Scientist: The surface this nanobody covers on 6-carboxy-5,6,7,8-tetrahydropterin synthase is a patch of helices and an adjoining loop, where charged side chains mingle with small polar and hydrophobic ones.

The target sequence is MYQLAICRDFIAQHYLVGGDWGAENQRHSHHYRVEIQIEHDRLDSHGYLIDIVDLENALSAVIERFKDVTLNDLSEFDGLNPSLEHFARIIHEGLQSRLDFGEQKLIVKLWENERDWAGYRE

The starting binder is EVQLQASGGGLVQAGGSLRLSCAASRSLLDYLAQGWYRQAPGKQRELVASIKLNGKAEYPDSVKGRFAISRDNAENTVYLQMNSLKPEDTAVYYCNTLGYSGRQFWGQGTQVTVSS

Backbone model:
């Protein structure tokens, strides 16, 4: 399997609902890091997976939606706690709407701090 | 909360065509998928077309090859092109969008009547 990854950082706010989560029930900021990984067993005729510039542009467009806002206010999170797991899926689907990955596997990892991450793949 | 407005229904002869439209009050890209459903009198509402964020469409066998769903992301509008219409396609047609929570958001229906 060939692999390619890119990373971006951004800040957003959220709060948890539907329970007593203490401080998590209050709006707070996270420094998110998102890593996009592409996997496939074949390269194109030039020896590449996907055009990395296209991938970077798609990721930037997705991040622009989410950076510097309170996630709870976005339609993507209607009725949904803005957990790291849900957010990783939403980013994954946002990339799928902007770029055709064909048969290549798209994998999203999302950190909310230096250590803890959740991911999403098909 | 997103609001959906379906239109384009009417009376058409068997073998004819209609195009339904569903305008959304928010970007459809904020949601997982859009769909068209129909409900004939005395029957349950049934899916007739769905389209995912990646543009992939799915249809039940009863309409496959005759109906086509599409989405104009810039206009926040979903379409259903219905061709080769049959009297059994007579129903109220509803559009919806599916949120990430599994919640479905529905528009008002538009009547389609296919005469023999």
């Amino acid at each position: 399997m060939y692999q390619l990854a890119i990373c971006r950082d951004f800040i957003a706010q959220h709060y948890l609902v539907g329970g007593d989560w203490g401080a998590e029930n209050q709006r707070h900021s996270h420094h998110y890091r998102v890593e996009i990984q592409i996997e496939h067993d074949r390269l194109d005729s030039h020896g590449y997976l996907i055009d990395i510039v296209d991938l970077e542009n798609a990721l930037s467009a997705v991040i622009e939606r989410f950076k510097d806002v309170t996630l709870n206010d976005l339609s993507e999170f209607d009725g949904l706690n803005p957990s790291l797991e849900h957010f990783a899926r939403i980013i994954h689907e946002g990339l799928q709407s902007r770029l055709d990955f064909g048969e290549q596997k798209l994998i999203v990892k999302l950190w909310e701090n230096e250590r803890d991450w959740a991911g999403y793949r098909e | 909360e997103v609001q959906l407005q379906a239109s384009g229904g009417g009376l058409v002869q068997a073998g004819g065509s209609l195009r339904l439209s569903c305008a959304a009050s928010r970007s459809l890209l904020d949601y997982l998928a859009q769909g068209w459903y129909r409900q004939a009198p005395g029957k349950q509402r049934e899916l007739v077309a769905s389209i995912k964020l990646n543009g992939k469409a799915e249809y039940p066998d009863s309409v496959k090859g005759r109906f086509a769903i599409s989405r104009d992301n810039a206009e926040n509008t979903v379409y259903l092109q219905m061709n080769s219409l049959k009297p059994e396609d007579t129903a109220v047609y509803y559009c919806n969008t599916l949120g990430y929570s599994g919640r479905q958001f529905w528009g008002q229906g538009t009547q389609v009547t296919v005469s023999s």

How should I read the structures and outcomes?

Colleague: Every structure, and every gain, loss or tie, is a computed estimate rather than a measurement. Numbering runs sequentially along each chain, without an antibody scheme. At the start, the binder's CDR1 lies by target R65, S75, E76 and R89, its CDR2 meets E93 and S97, and its CDR3 reaches from the loop around L80 to the helix carrying I90.

Scientist: What happens with D30L, in the binder's CDR1?

Colleague: The modelled interface deteriorates sharply. D30 forms a salt bridge with target R65 and rests against S75 and E76, uncomfortably near the negative charge of E76. Leucine removes that repulsion but also the bridge, and the candidate has no reliable docking position. A branched hydrocarbon may offer this polar spot too little in return.

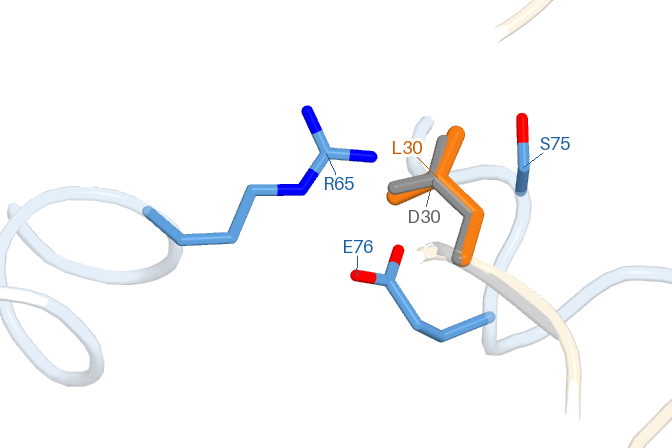
D30L is laid onto the earlier design's pose near target R65, S75 and E76, with the old side chain gray, the new one orange and target residues blue. In every panel, a dashed line is a polar contact in that particular model; a bond that most other predictions lack is treated as absent in the text.

Scientist: And D30W at the same position?

Colleague: Here the modelled interface improves. Tryptophan also gives up the salt bridge, but it lies against target R65, S75 and E76, and binder S101 gains a hydrogen bond to the backbone of target D78. A broad ring can plausibly cover both an arginine and a glutamate without repelling either. This becomes the best design so far.

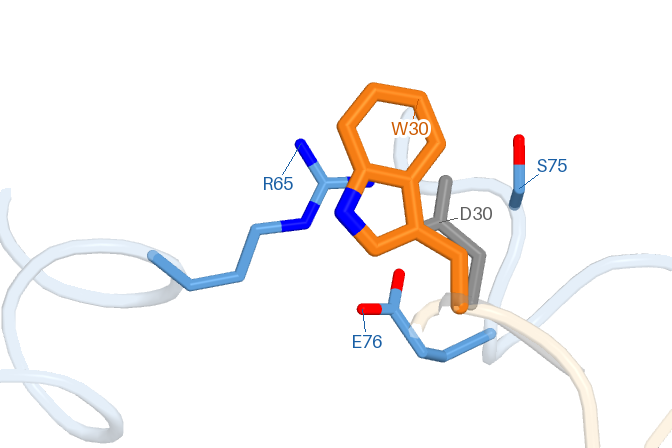
D30W is shown with target R65, S75 and E76.

Scientist: Keeping W30, what does Y100H do in CDR3?

Colleague: It makes the modelled interface deteriorate. Binder Y100 touches target E76, L80, I90 and E93, and histidine keeps these except for L80. The smaller, more polar ring seems to cover the hydrophobic part of the site less well in this pose, so tyrosine stays.

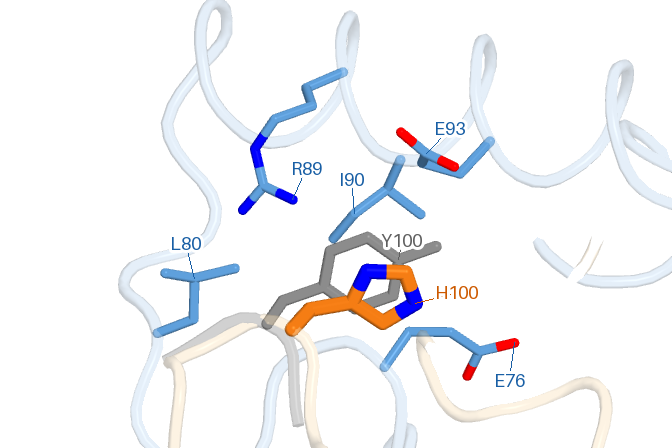
Y100H is shown with target E76, L80, R89, I90 and E93.

Scientist: How does Y31F fare, back in CDR1?

Colleague: The modelled interface deteriorates greatly. Binder Y31 leans on target S75, and with phenylalanine the binder cannot be placed with confidence. Only a hydroxyl is removed, which suggests that it matters, but it makes no evident hydrogen bond to the target. The contacts don't explain a loss this large.

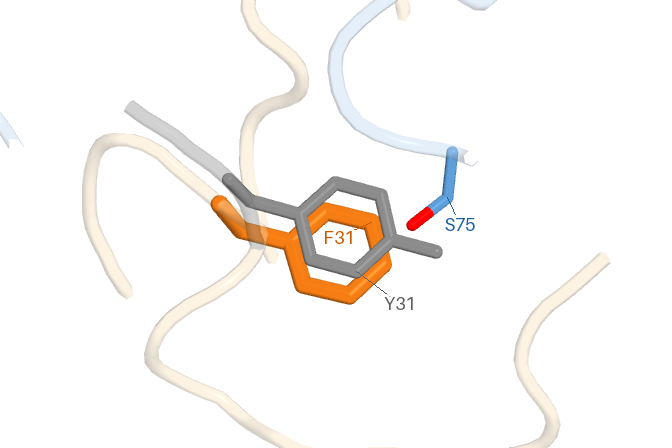
Y31F is shown with target S75.

Scientist: What about Y31D?

Colleague: That also brings a large deterioration in the modelled interface. The tyrosine's contact with target S75 gives way to an uncertain pose. Aspartate is polar, but short and charged. Since neither it nor a plain ring substitutes, I infer that the position needs the whole tyrosine, and Y31 remains.

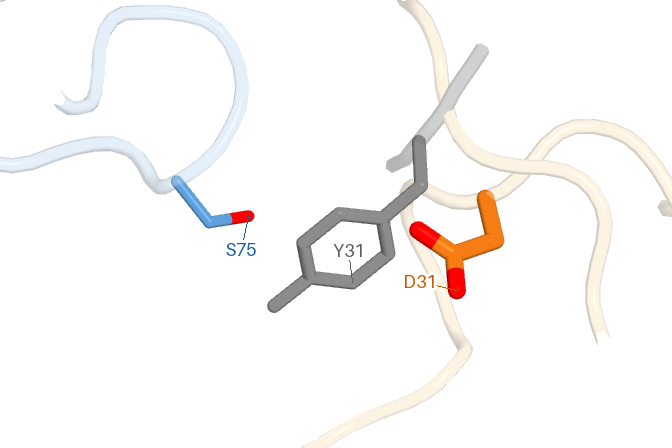
Y31D is shown with target S75.

Scientist: What comes of W30N?

Colleague: The modelled interface deteriorates. Asparagine hydrogen-bonds to target S75 and still touches E76, but it lacks the tryptophan's contact with R65. Binder R26 also loses its own hydrogen bond to S75. The small amide apparently trades one bond for another while covering less surface, so W30 is kept.

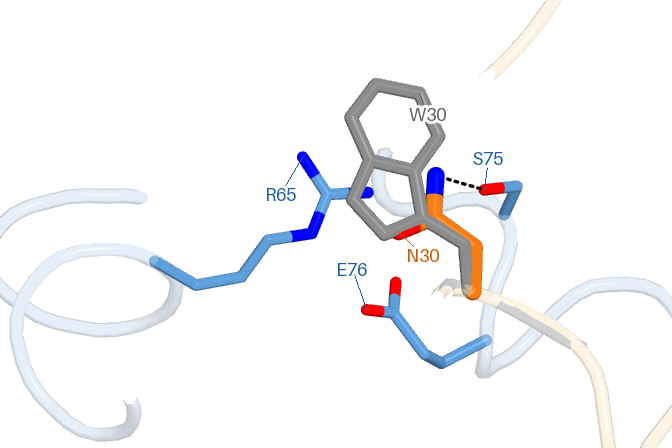
W30N is shown with target R65, S75 and E76.

Scientist: How about R103K in CDR3?

Colleague: The modelled interface holds about steady. Binder R103 forms a salt bridge with target D78, and lysine does the same. Either long, positive side chain appears to serve, and the best design so far keeps its arginine.

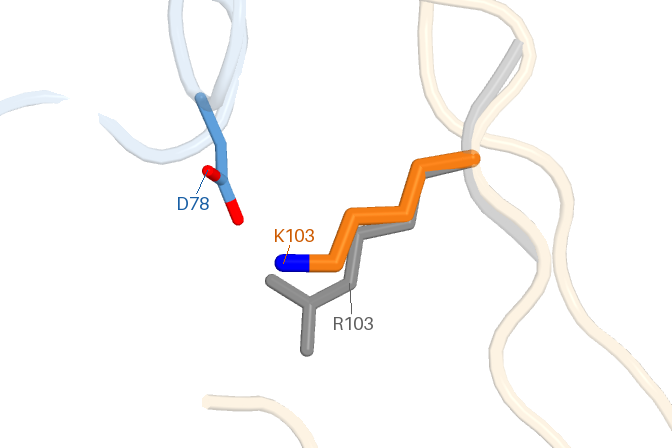
R103K is shown with target D78.

Scientist: And F105W, further along that loop?

Colleague: There is little difference in the modelled interface. Binder F105 only grazes target D78, whereas the larger tryptophan settles against it. Extra contact with a charged loop residue seems to be worth little here, and the change is not carried forward.

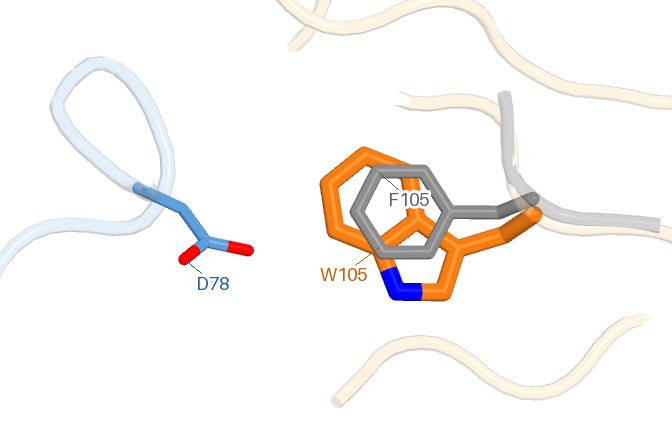
F105W is shown with target D78.

Scientist: Turning to CDR2, what does L53Q give?

Colleague: A steep deterioration of the modelled interface. Binder L53 sits against E93 and S97 on a target helix, and with glutamine no dependable pose emerges. Those neighbors are polar, but they also present carbon atoms that a hydrophobic side chain can rest on. Burying an amide there probably costs more than it returns, so leucine stays.

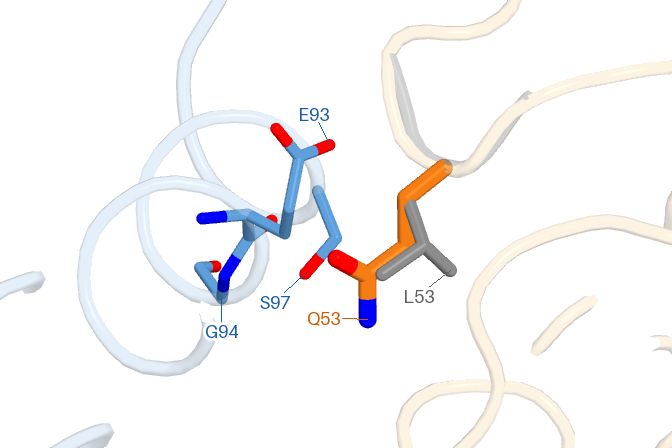
L53Q is laid onto the earlier design's pose near target E93, G94 and S97.

Scientist: What is the result of R26E in CDR1?

Colleague: The modelled interface improves. Binder R26 hydrogen-bonds to target S75, and glutamate does too, since a serine hydroxyl can either accept or donate. The contacts therefore don't account for the gain, and any benefit from reversing the charge is conjecture. The best design so far now carries E26 and W30.

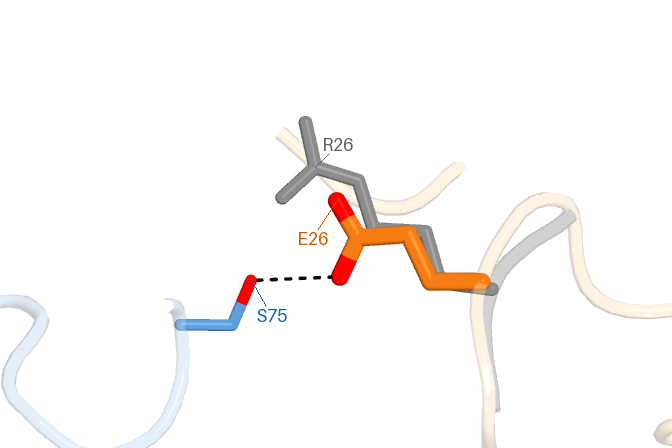
R26E is shown with target S75.

Scientist: With that design, what does W30D do?

Colleague: The modelled interface deteriorates severely. The ring that covers target R65, S75 and E76 is gone, and the binder has no trustworthy placement. Yet aspartate is the starting residue, and it allows a pose alongside R26. Perhaps E26 and D30 together bring too much negative charge near target E76. W30 stays, and the lesson is that a residue's effect can depend on its neighbors.

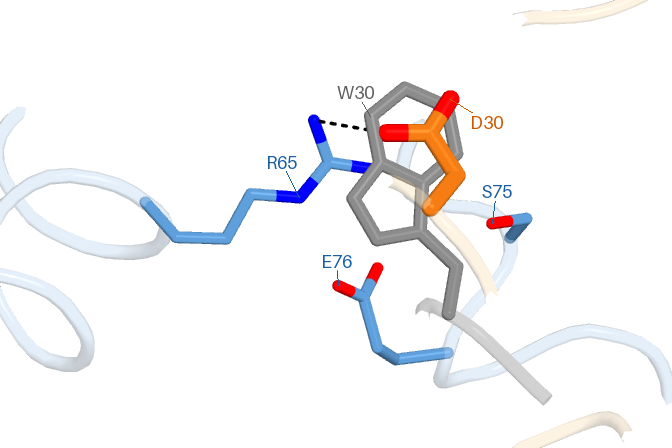
W30D is shown with target R65, S75 and E76.

Scientist: Next is S101D, in CDR3. How does it turn out?

Colleague: This candidate's modelled interface deteriorates heavily. Binder S101 hydrogen-bonds to the backbone of target D78 and nestles against G79 and L80. With aspartate, the docking becomes uncertain. A carboxylate would likely be unwelcome between the acidic D78 and the hydrophobic L80, so the change is dropped.

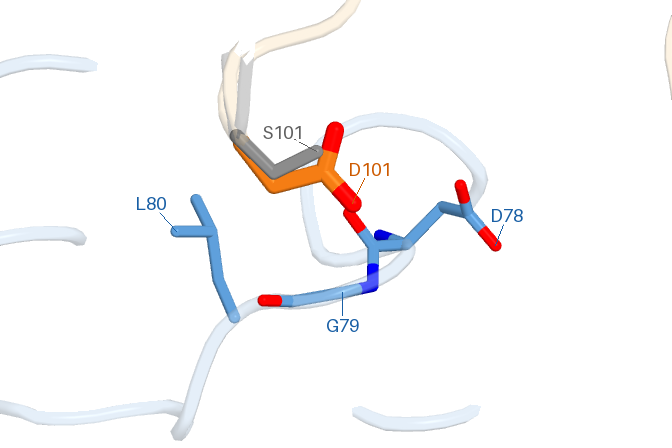
S101D is laid onto the earlier design's pose near target D78, G79 and L80.

Scientist: What about L53V?

Colleague: It leaves the modelled interface essentially unchanged. Valine keeps leucine's contacts with target E93 and S97, although binder L32 loses touch with E93. Taken with the glutamine result, this suggests that hydrophobic character matters more than exact length at position 53. Leucine is retained.

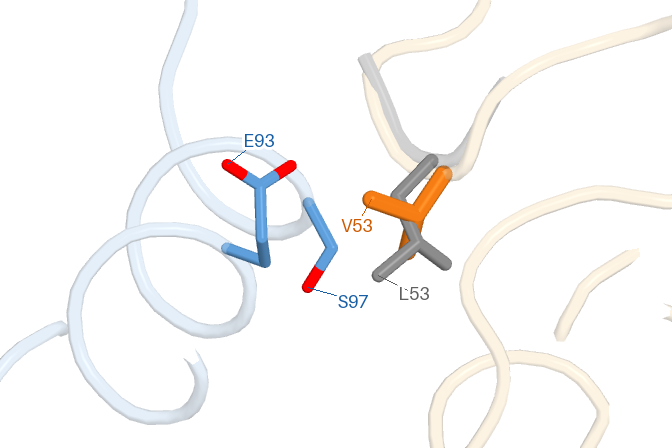
L53V is shown with target E93 and S97.

Scientist: And Y100F?

Colleague: The modelled interface comes out about the same. Phenylalanine meets target E76, I90 and E93 as tyrosine does, and adds a hydrogen bond to R89 involving the backbone, while binder L32 loses its contact with R89. The hydroxyl looks dispensable here, unlike that of binder Y31. With nothing gained overall, Y100 stays.

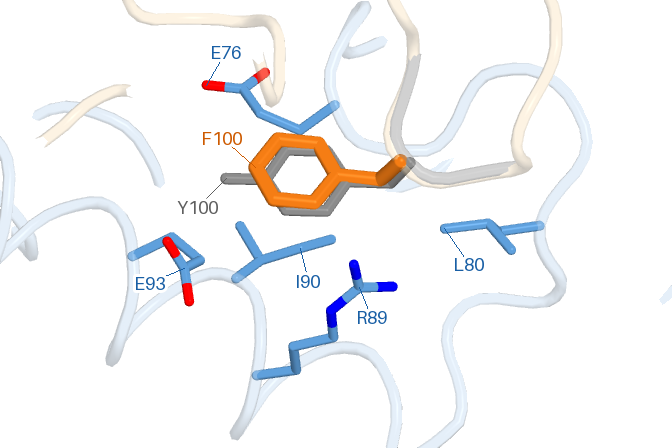
Y100F is shown with target E76, L80, R89, I90 and E93.

Scientist: What does A33S do in CDR1?

Colleague: The modelled interface hardly shifts. Neither alanine nor serine makes a lasting contact with the target, so the added hydroxyl has no apparent partner across the interface. The binder keeps A33.

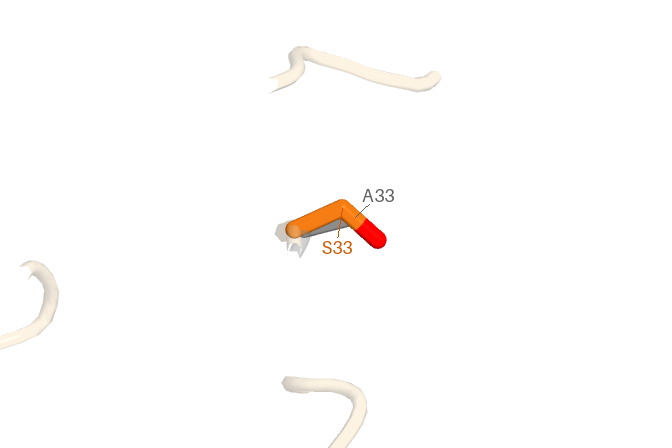
A33S is shown, with no target residue close enough to be drawn.

Scientist: How does Y100D fare?

Colleague: It causes a large deterioration of the modelled interface. Tyrosine spans target E76, I90 and E93, while the aspartate candidate finds no convincing pose. The likely problem is twofold: the ring no longer covers I90, and a negative charge arrives between glutamates. Tyrosine is kept.

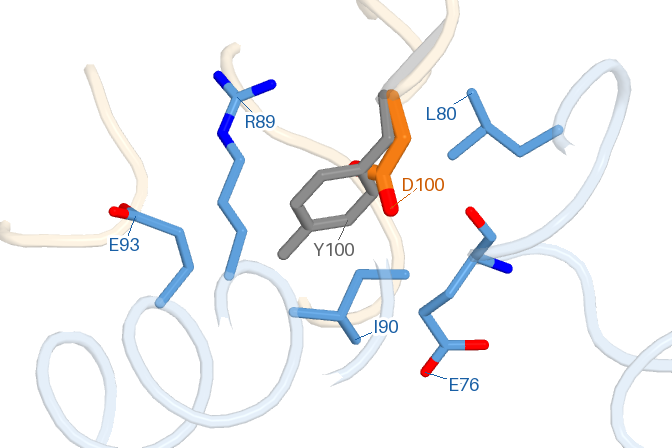
Y100D is laid onto the earlier design's pose near target E76, L80, R89, I90 and E93.

Scientist: What happens with S101Y?

Colleague: The modelled interface improves, and the pose shifts. Serine's contacts with target D78 and G79 disappear. Tyrosine lies against L80, H86, R89 and I90, hydrogen-bonds to H86, and makes a backbone hydrogen bond to E93. A large ring with a polar tip seems well suited to this partly hydrophobic patch.

Elsewhere, binder L32 now touches target S97, while binder L53 gains a backbone-to-backbone hydrogen bond with S97 and contact with R98. In exchange, binder E26 loses its bond to target S75, and W30 leaves S75 and E76. The gain may therefore owe something to the whole rearrangement. Y101 joins E26 and W30 in the best design so far.

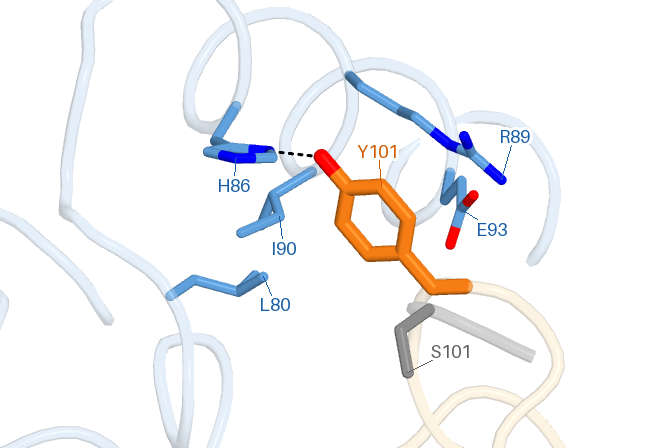
S101Y is shown with the old binder laid onto the new pose, near target L80, H86, R89, I90 and E93.

Scientist: And what does Y100H do in this design?

Colleague: This time the modelled interface stays about level. Binder Y100 touches target E76, I90, E93 and G94, and histidine gives up G94 but gains a hydrogen bond to E93. Earlier, the same change cost a contact with target L80, which binder Y101 now covers. That may explain why the smaller ring is tolerated, but it offers no advantage, so Y100 remains.

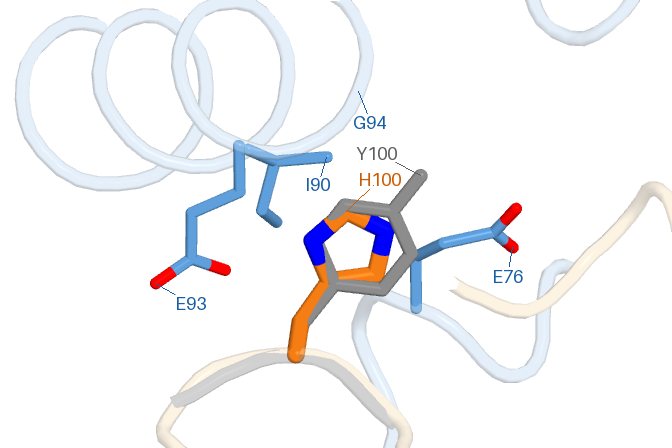
Y100H is shown with target E76, I90, E93 and G94.

Scientist: Which design is best overall?

Colleague: The one with R26E, D30W and S101Y, whose modelled interface is greatly improved over the start and confidently predicted.

Its sequence is EVQLQASGGGLVQAGGSLRLSCAASESLLWYLAQGWYRQAPGKQRELVASIKLNGKAEYPDSVKGRFAISRDNAENTVYLQMNSLKPEDTAVYYCNTLGYYGRQFWGQGTQVTVSS

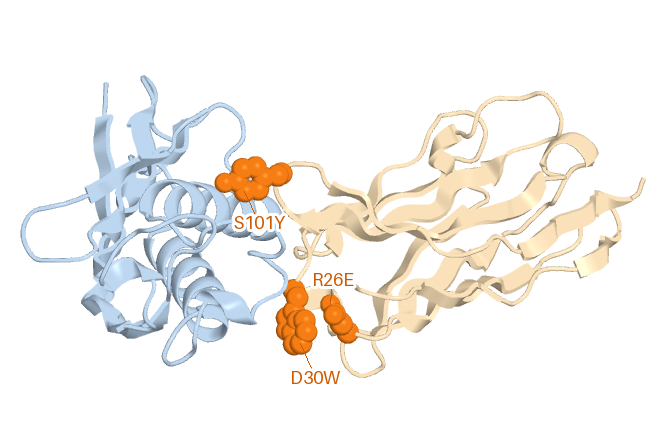
The whole final complex shows the target in pale blue and the binder in pale orange, with side chains that differ from the start as orange spheres.

Scientist: So what does this target want from a binder?

Colleague: The predictions favor neighboring aromatic residues in CDR3, over target L80 and the helix from H86 to G94. Binder position 100 accepts tyrosine or phenylalanine, with histidine tolerated only in the design carrying Y101. Position 101 does best with tyrosine, which reaches target H86.

In CDR1, they favor tryptophan at 30, against target R65, and tyrosine at 31, while L32 rests on target E93 and S97. Glutamate is preferred at 26 before the pose shifts, though it ends without a steady contact. In CDR2, position 53 suits a hydrophobic residue such as leucine or valine. In the final pose, binder L53 and N54 bond backbone to backbone with target S97 and touch R98, and binder K56 forms a salt bridge with target D100, though positions 32, 54 and 56 are untested. The modest changes at 33, 103 and 105 matter little.

The predictions argue against aspartate at binder positions 31, 100 and 101, and at 30, especially alongside E26. They also disfavor leucine or asparagine at 30, phenylalanine at 31 and glutamine at 53. Despite its many charges, this surface is predicted to gain most from broad aromatic side chains that can lie across both its polar and its hydrophobic parts.